Stepwise mutation of a minibinder against a DUF86 domain-containing protein

Target, DUF86 domain-containing protein: MIDRERILSRIDHLQQYLRDLSTIVPPTFEAYQGVEKRRACERLLQLAIEAMTDICGILVAGSRLGLPAEALDMFEKLREAAVITPETVTTLRRMRGFRNILVHEYTQVDDQIVYHIASERLGDFEVFIREVLEHLADP

Starting binder: QRYDSRRRPSPYMLRMAEVEARFEELLAAGDDAATLAFARRVAGSRSRTIRQYLLFLLVPYADSNPDIREIVRALQ

This is the structural model for those sequences.
């Protein structure tokens, strides 16, 4: 059984992170380079990506798709079940790779890339949210 | 993604968009050799920004493609 209340709560948090990002991202990379903006954007992107992966885990568990196999991740299970599109799987895998580097103590993500994602790629999160909401409305 | 003239892109945003567009074009064509040759060429860029962006473009394919996995490991 899908835990709809928990998914909707995680979507609300994700939407708030995206609103916060949209508010704080400055219009130029030059204005982005202050430590306060950079750390806030990095943290908000990390939280947004974690919310997406949490939602995917809840969906896989509630849809009785089985536990993710070692190499086959939950994103592919959701694509096979037509919960998300192949394009969204690519987005999720790319964002997971990005988040893994963001949180790694000895690895730095280039600030140009963080700024690019925060300023130009927030729509990818909105596509994910729409696909999940459509699935919940018409399983 | 449509360009918004009220924003001034970073110097690398256009180059990252060009790399992404070319990579996706080659993938859609199904030309595995050209795709790998392009990825290897971009992996040799003097720009750390472009090399790291390539890493993010390649990660989705690393589990299913051993040649892409090798490039990903080299970029890390």
């Amino acid at each position: 059984m899908i835990d709809r209340e928990r998914i909707l709560s995680r979507i609300d948090h994700l939407q708030q992170y995206l609103r916060d990002l949209s508010t704080i991202v400055p219009p130029t990379f030059e204005a982005y380079q202050g430590v306060e903006k950079r750390r806030a954007c990095e943290r908000l992107l990390q939280l947004a990506i974690e919310a997406m992966t949490d939602i995917c885990g809840i969906l896989v568990a509630g849809s009785r798709l089985g536990l993710p196999a070692e190499a086959l991740d939950m994103f592919e299970k959701l694509r096979e079940a037509a919960v998300i599109t192949p394009e969204t799987v690519t987005t999720l895998r790319r964002m997971r790779g990005f988040r893994n580097i963001l949180v790694h103590e000895y690895t730095q993500v280039d600030d140009q890339i963080v700024y690019h994602i925060a300023s130009e790629r927030l729509g990818d999160f909105e596509v994910f949210i729409r696909e999940v909401l459509e699935h919940l409305a018409d399983p | 993604q449509r360009y918004d003239s009220r924003r001034r892109p970073s110097p690398y945003m256009l180059r990252m968009a060009e790399v992404e567009a070319r990579f996706e074009e080659l993938l859609a064509a199904g030309d595995d050799a050209a795709t790998l040759a392009f990825a290897r060429r971009v992996a040799g860029s003097r720009s750390r920004t472009i090399r790291q962006y390539l890493l993010f473009l390649l990660v989705p394919y690393a589990d299913s493609n051993p040649d892409i996995r090798e490039i990903v490991r080299a970029l890390q």

All structures and changes in binding were computed rather than measured.

1. The Arg7Phe mutation boosted predicted affinity and was retained. In the binder's N-terminal loop, arginine had only grazed target Pro27, Ser119 and Glu120, whereas phenylalanine rested against target Val25, Pro26, Pro27 and Ser119. This largely nonpolar patch probably suited an aromatic ring better than a flexible, charged side chain.

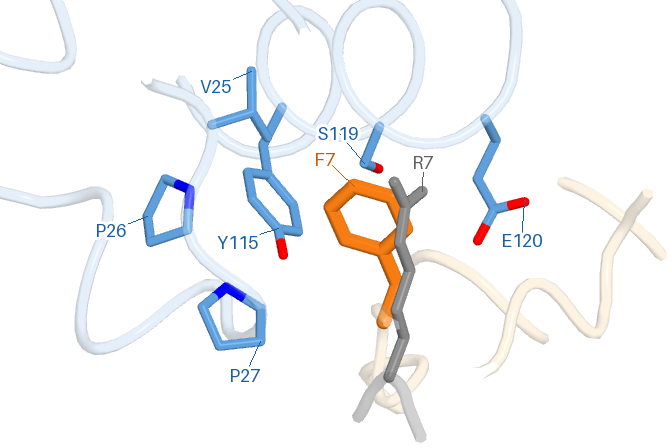
Arg7Phe (old side chain gray, new orange) with target Val25, Pro26, Pro27 and Ser119 (blue). Here and below, any dashes link polar atoms that lie close in one sampled model; some don't hold up in repeat predictions, and the text doesn't count them.

2. Tyr12Thr was modeled next, appeared to enhance binding and was kept. Both side chains, in binder helix 1, lay against target Gln112, so the local contact did not explain the gain. Elsewhere, binder Phe56 shifted from target Arg94 toward Ile101 and Val109.

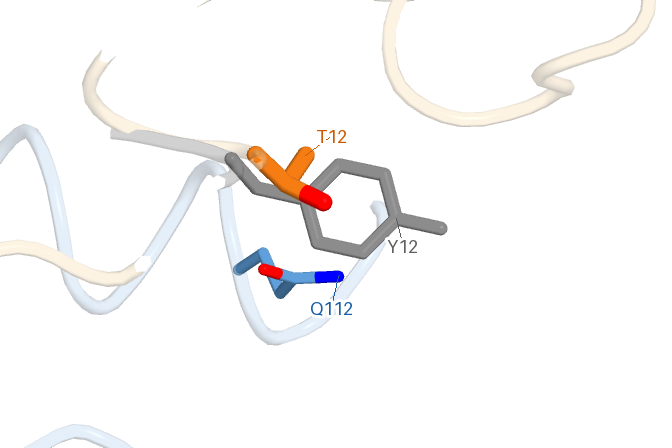
Tyr12Thr beside target Gln112.

3. The model indicated that Leu57Phe greatly weakened the interface, and it was discarded. In binder helix 3, leucine had both touched target Arg94 and hydrogen-bonded to it through the binder backbone. Phenylalanine kept the packing but lost the bond, and binder Pro60 also parted from that arginine, suggesting that the ring was too bulky.

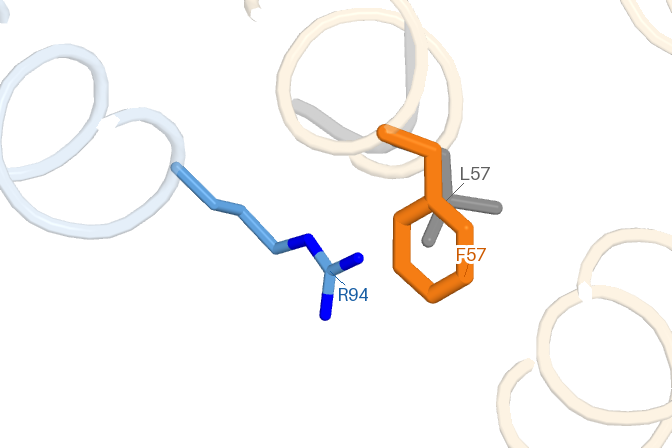
Leu57Phe beside target Arg94.

4. Glu20Trp, within binder helix 1, strongly disfavored predicted binding and was rejected. A salt bridge to target Arg121 gave way to packing against target Arg94, and binder Tyr53 lost its hydrogen bond to target Arg121. A carboxylate probably complemented these basic residues better than a large neutral ring.

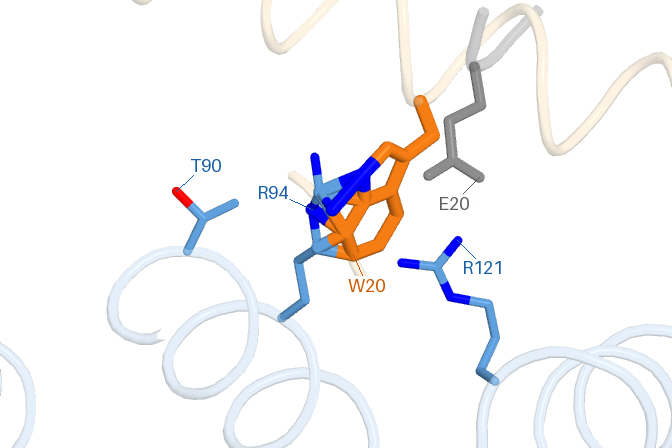
Glu20Trp with target Thr90, Arg94 and Arg121.

5. For this binder, the reversion Phe7Arg hindered predicted binding, so phenylalanine stayed. Arginine still reached target Ser119 but gave up Val25, Pro26 and Pro27, supporting the inference that this target loop preferred a nonpolar partner.

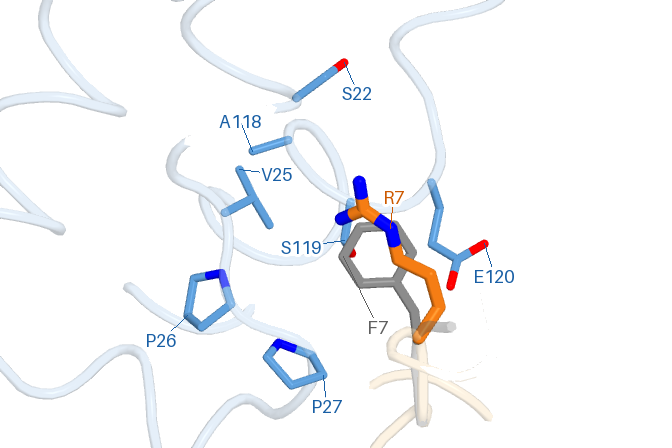
Phe7Arg with target Val25, Pro26, Pro27 and Ser119.

6. In mutant Ser10Thr, predicted binding was enhanced, making it the best design so far. Threonine preserved the hydrogen bond from this binder loop position to target Gln112 and added packing against target Phe29, plausibly through its extra methyl group. The gain came despite loss of the bond between binder Tyr53 and target Arg121.

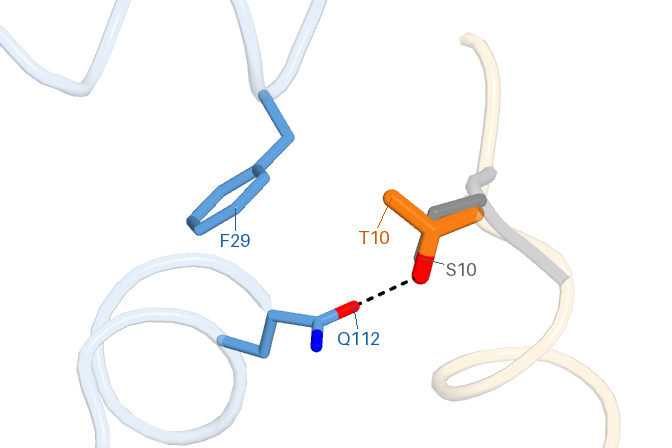
Ser10Thr with target Phe29 and Gln112.

7. The Arg8Pro+Thr49Gly mutations severely compromised predicted affinity and were dropped. Binder Arg8 had shared a main-chain hydrogen bond with target Pro27; proline, which lacks an amide hydrogen, made no lasting contact. In binder helix 3, Gly49 bonded to target Asp110 through its own backbone but lost threonine's packing against target Asp110 and Ile113. This step could not separate the two effects.

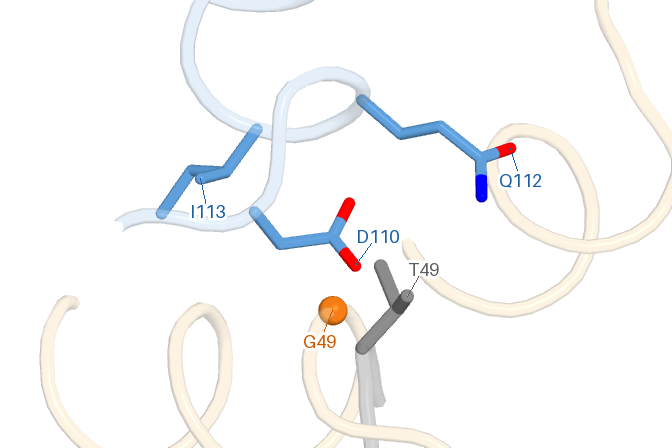
Thr49Gly with target Asp110, Gln112 and Ile113.

8. When modeled, Pro60Val appeared to impair binding and was not kept. Proline, in binder helix 3, had sat against target Thr90, Arg93 and Arg94, of which valine reached only Arg93. Binder Phe56 also left target Ile101, Val109 and Ile113. Proline's compact ring may have fitted this helical surface more closely.

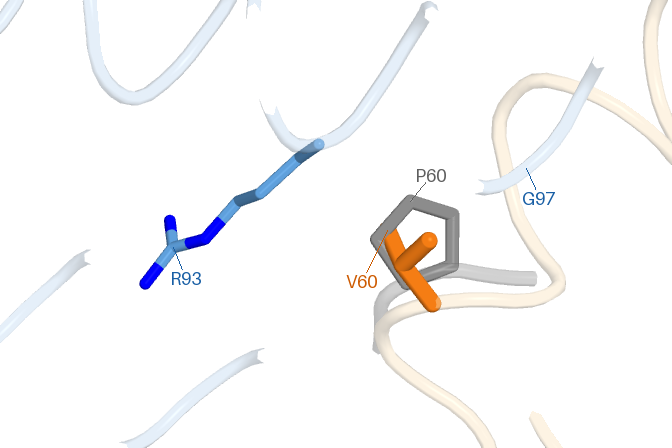
Pro60Val with target Arg93 and Gly97, the old binder superposed on the new pose.

9. According to the model, Tyr3Glu+Met13Arg greatly weakened the interface, and neither was retained. Binder loop residue 3 lost a marginal contact with target Glu120. In binder helix 1, Arg13 formed a salt bridge to that glutamate and still touched target Tyr115, but lacked methionine's contact with target His116. Binder Phe7 also slipped off target Val25 and Pro26. Lost packing may have outweighed the new charge pair, although neither mutation was tested alone.

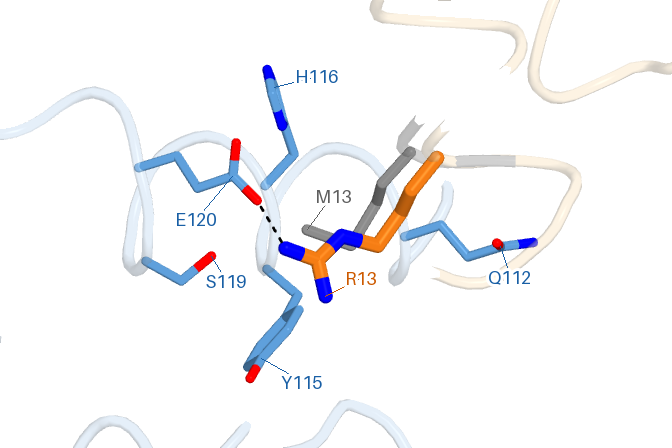
Met13Arg with target Tyr115, His116 and Glu120.

10. Arg8Gln, within the binder's N-terminal loop, had a neutral influence on predicted binding and was not adopted. Glutamine maintained the main-chain hydrogen bond with target Pro27 and additionally touched target Thr28. The backbone therefore seemed to matter more here than the charge.

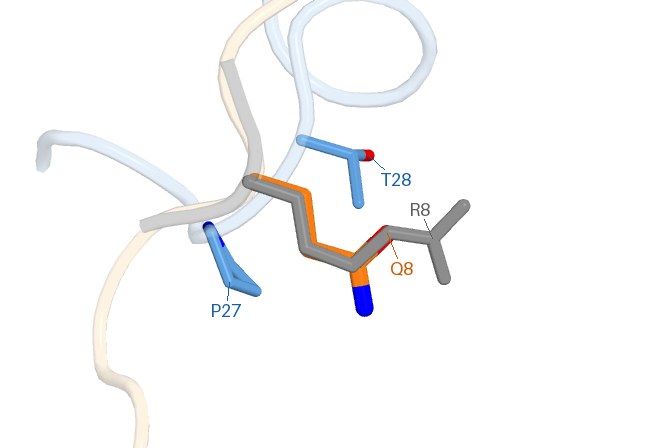
Arg8Gln with target Pro27 and Thr28.

11. For this binder, Tyr61Ala hindered modeled binding and was set aside. The helix 3 tyrosine had merely brushed target Thr90 and Arg94, and alanine made no persistent contact. So small a change in contacts did not readily explain the decline.

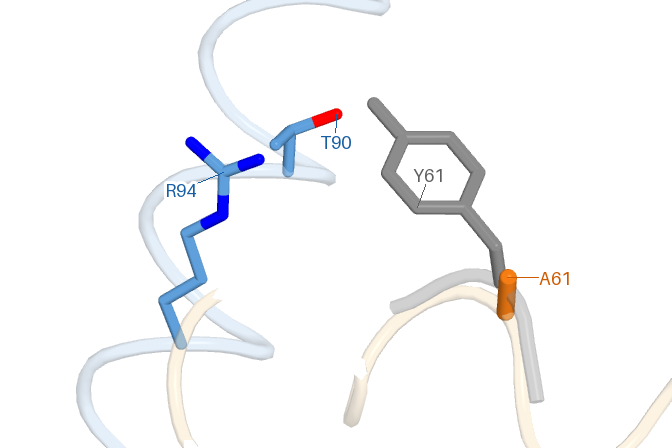
Tyr61Ala with target Thr90 and Arg94.

12. In mutant Pro60Tyr, predicted binding was diminished, and proline remained. Tyrosine kept target Arg93 but exchanged target Thr90 and Arg94 for Phe75 and Arg96, while binder Leu57 lost its backbone bond to target Arg94. As with valine, leaving the surface that proline covered appeared costly, even with new contacts nearby.

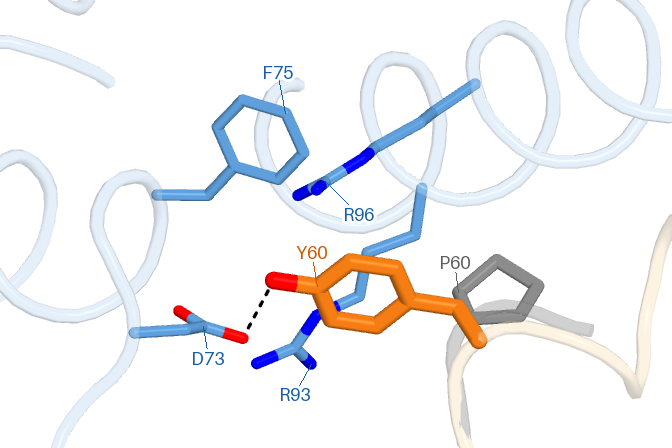
Pro60Tyr with target Phe75, Arg93 and Arg96, the old binder superposed on the new pose.

13. The Met13Tyr+Leu55Pro mutations sharply compromised predicted affinity and were discarded. Binder Met13 had lain against target Tyr115 and His116, and binder Leu55 had lightly touched target Ile101. The variant could not be placed reliably, leaving its contacts unknown. Proline may have distorted binder helix 3, or tyrosine may have crowded the interface.

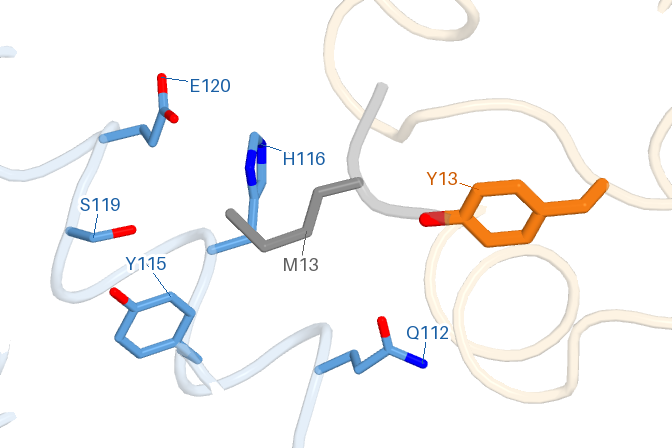
Met13Tyr with target Tyr115 and His116, the variant superposed on the earlier design's pose.

14. As modeled, Phe7Tyr+Arg8Pro appeared to impair binding severely and was rejected. Of phenylalanine's target partners, tyrosine kept only Pro27, and proline again removed the main-chain bond to that residue. The resemblance to step 7 cast suspicion on Arg8Pro without isolating it.

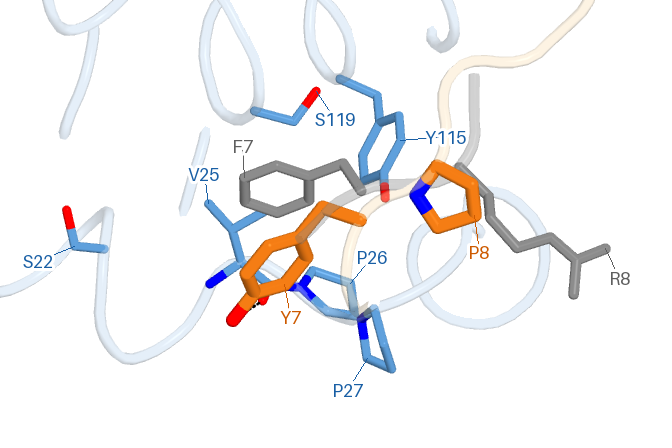
Phe7Tyr+Arg8Pro with target Val25, Pro26, Pro27 and Ser119.

15. The model indicated that Ala17Arg+Thr49Gly strengthened the interface, and both were carried forward. In binder helix 1, Arg17 formed a salt bridge to target Glu120, where alanine had made no stable contact. Binder Gly49 again gave up packing but bonded through its backbone to target Asp110, which binder Arg48 now touched, and binder Tyr53 regained its bond to target Arg121. Neither mutation could be credited alone, but glycine was evidently tolerable in this setting.

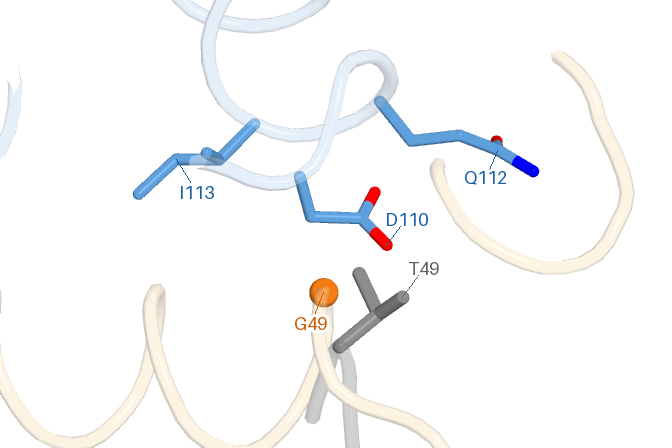
Thr49Gly with target Asp110, Gln112 and Ile113.

16. Leu57Asp, within binder helix 3, disfavored predicted binding and was not kept. A salt bridge to target Arg94 replaced leucine's packing and backbone bond, while binder Arg48 and Gly49 lost contacts with target Asp110. Together with step 3, this suggested that leucine's fit mattered more than added bulk or complementary charge.

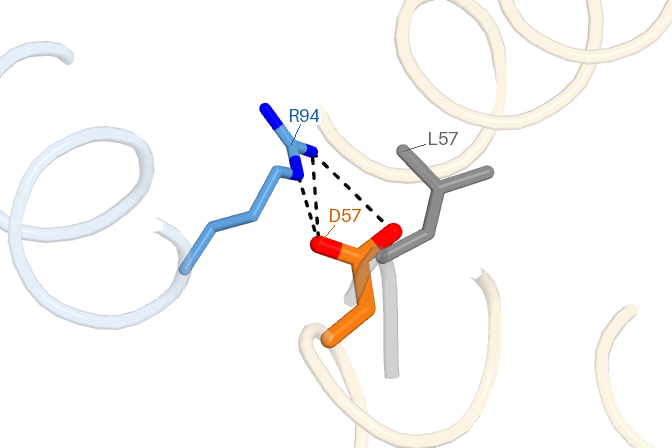
Leu57Asp beside target Arg94.

17. For this binder, Phe7Tyr was predicted to be binding-neutral, leaving the best design so far unchanged. Tyrosine covered target Val25, Pro26, Pro27 and Ser119 just as phenylalanine had. Either ring thus seemed adequate, further implicating Arg8Pro in step 14, although the background had since changed.

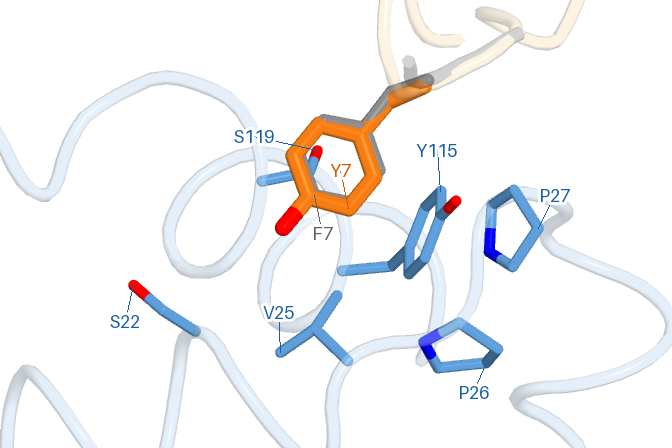
Phe7Tyr with target Val25, Pro26, Pro27 and Ser119.

The best design overall, from step 15, carried Arg7Phe+Ser10Thr+Tyr12Thr+Ala17Arg+Thr49Gly. It was predicted to bind far better than the starting binder, with a confidently modeled interface.

Final binder: QRYDSRFRPTPTMLRMREVEARFEELLAAGDDAATLAFARRVAGSRSRGIRQYLLFLLVPYADSNPDIREIVRALQ

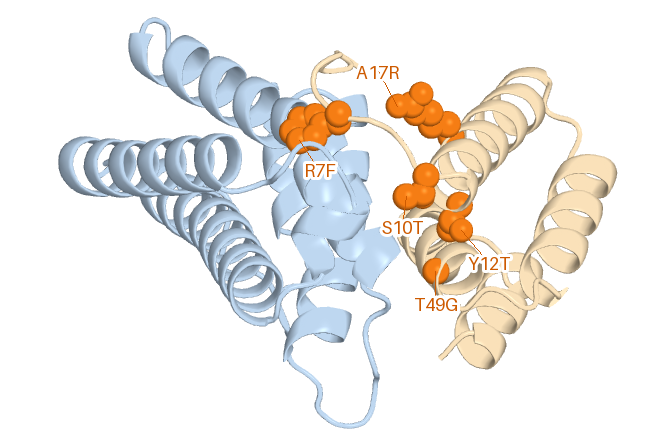
The final complex, with the target pale blue, the binder pale orange and side chains differing from the start as orange spheres.

In the binder's N-terminal loop, the predictions favored an aromatic ring at position 7 against target Val25 to Pro27, a backbone at 8 able to bond with target Pro27, and threonine at 10 against target Phe29 and Gln112. In helix 1, they favored threonine over tyrosine at 12 and an acid at 20 facing target Arg121. Methionine at 13, on target Tyr115 and His116, and arginine at 17, opposite target Glu120, were supported only by paired mutations.

In helix 3, they favored leucine at 57 and proline at 60 against target Arg94 and its neighbors, and tyrosine over alanine at 61. Binder Gln52, Tyr53 and Phe56 were never varied but also carried the modeled interface, the first bonding to the backbone of target Gln108 and Asp110, and the two rings covering target Phe98, Ile113, His116 and Ile117. The predictions argued against bulky rings at binder positions 20, 57 and 60, valine at 60, and trading close packing for a salt bridge at 57. Proline was probably best avoided at 8 and, less certainly, at 55.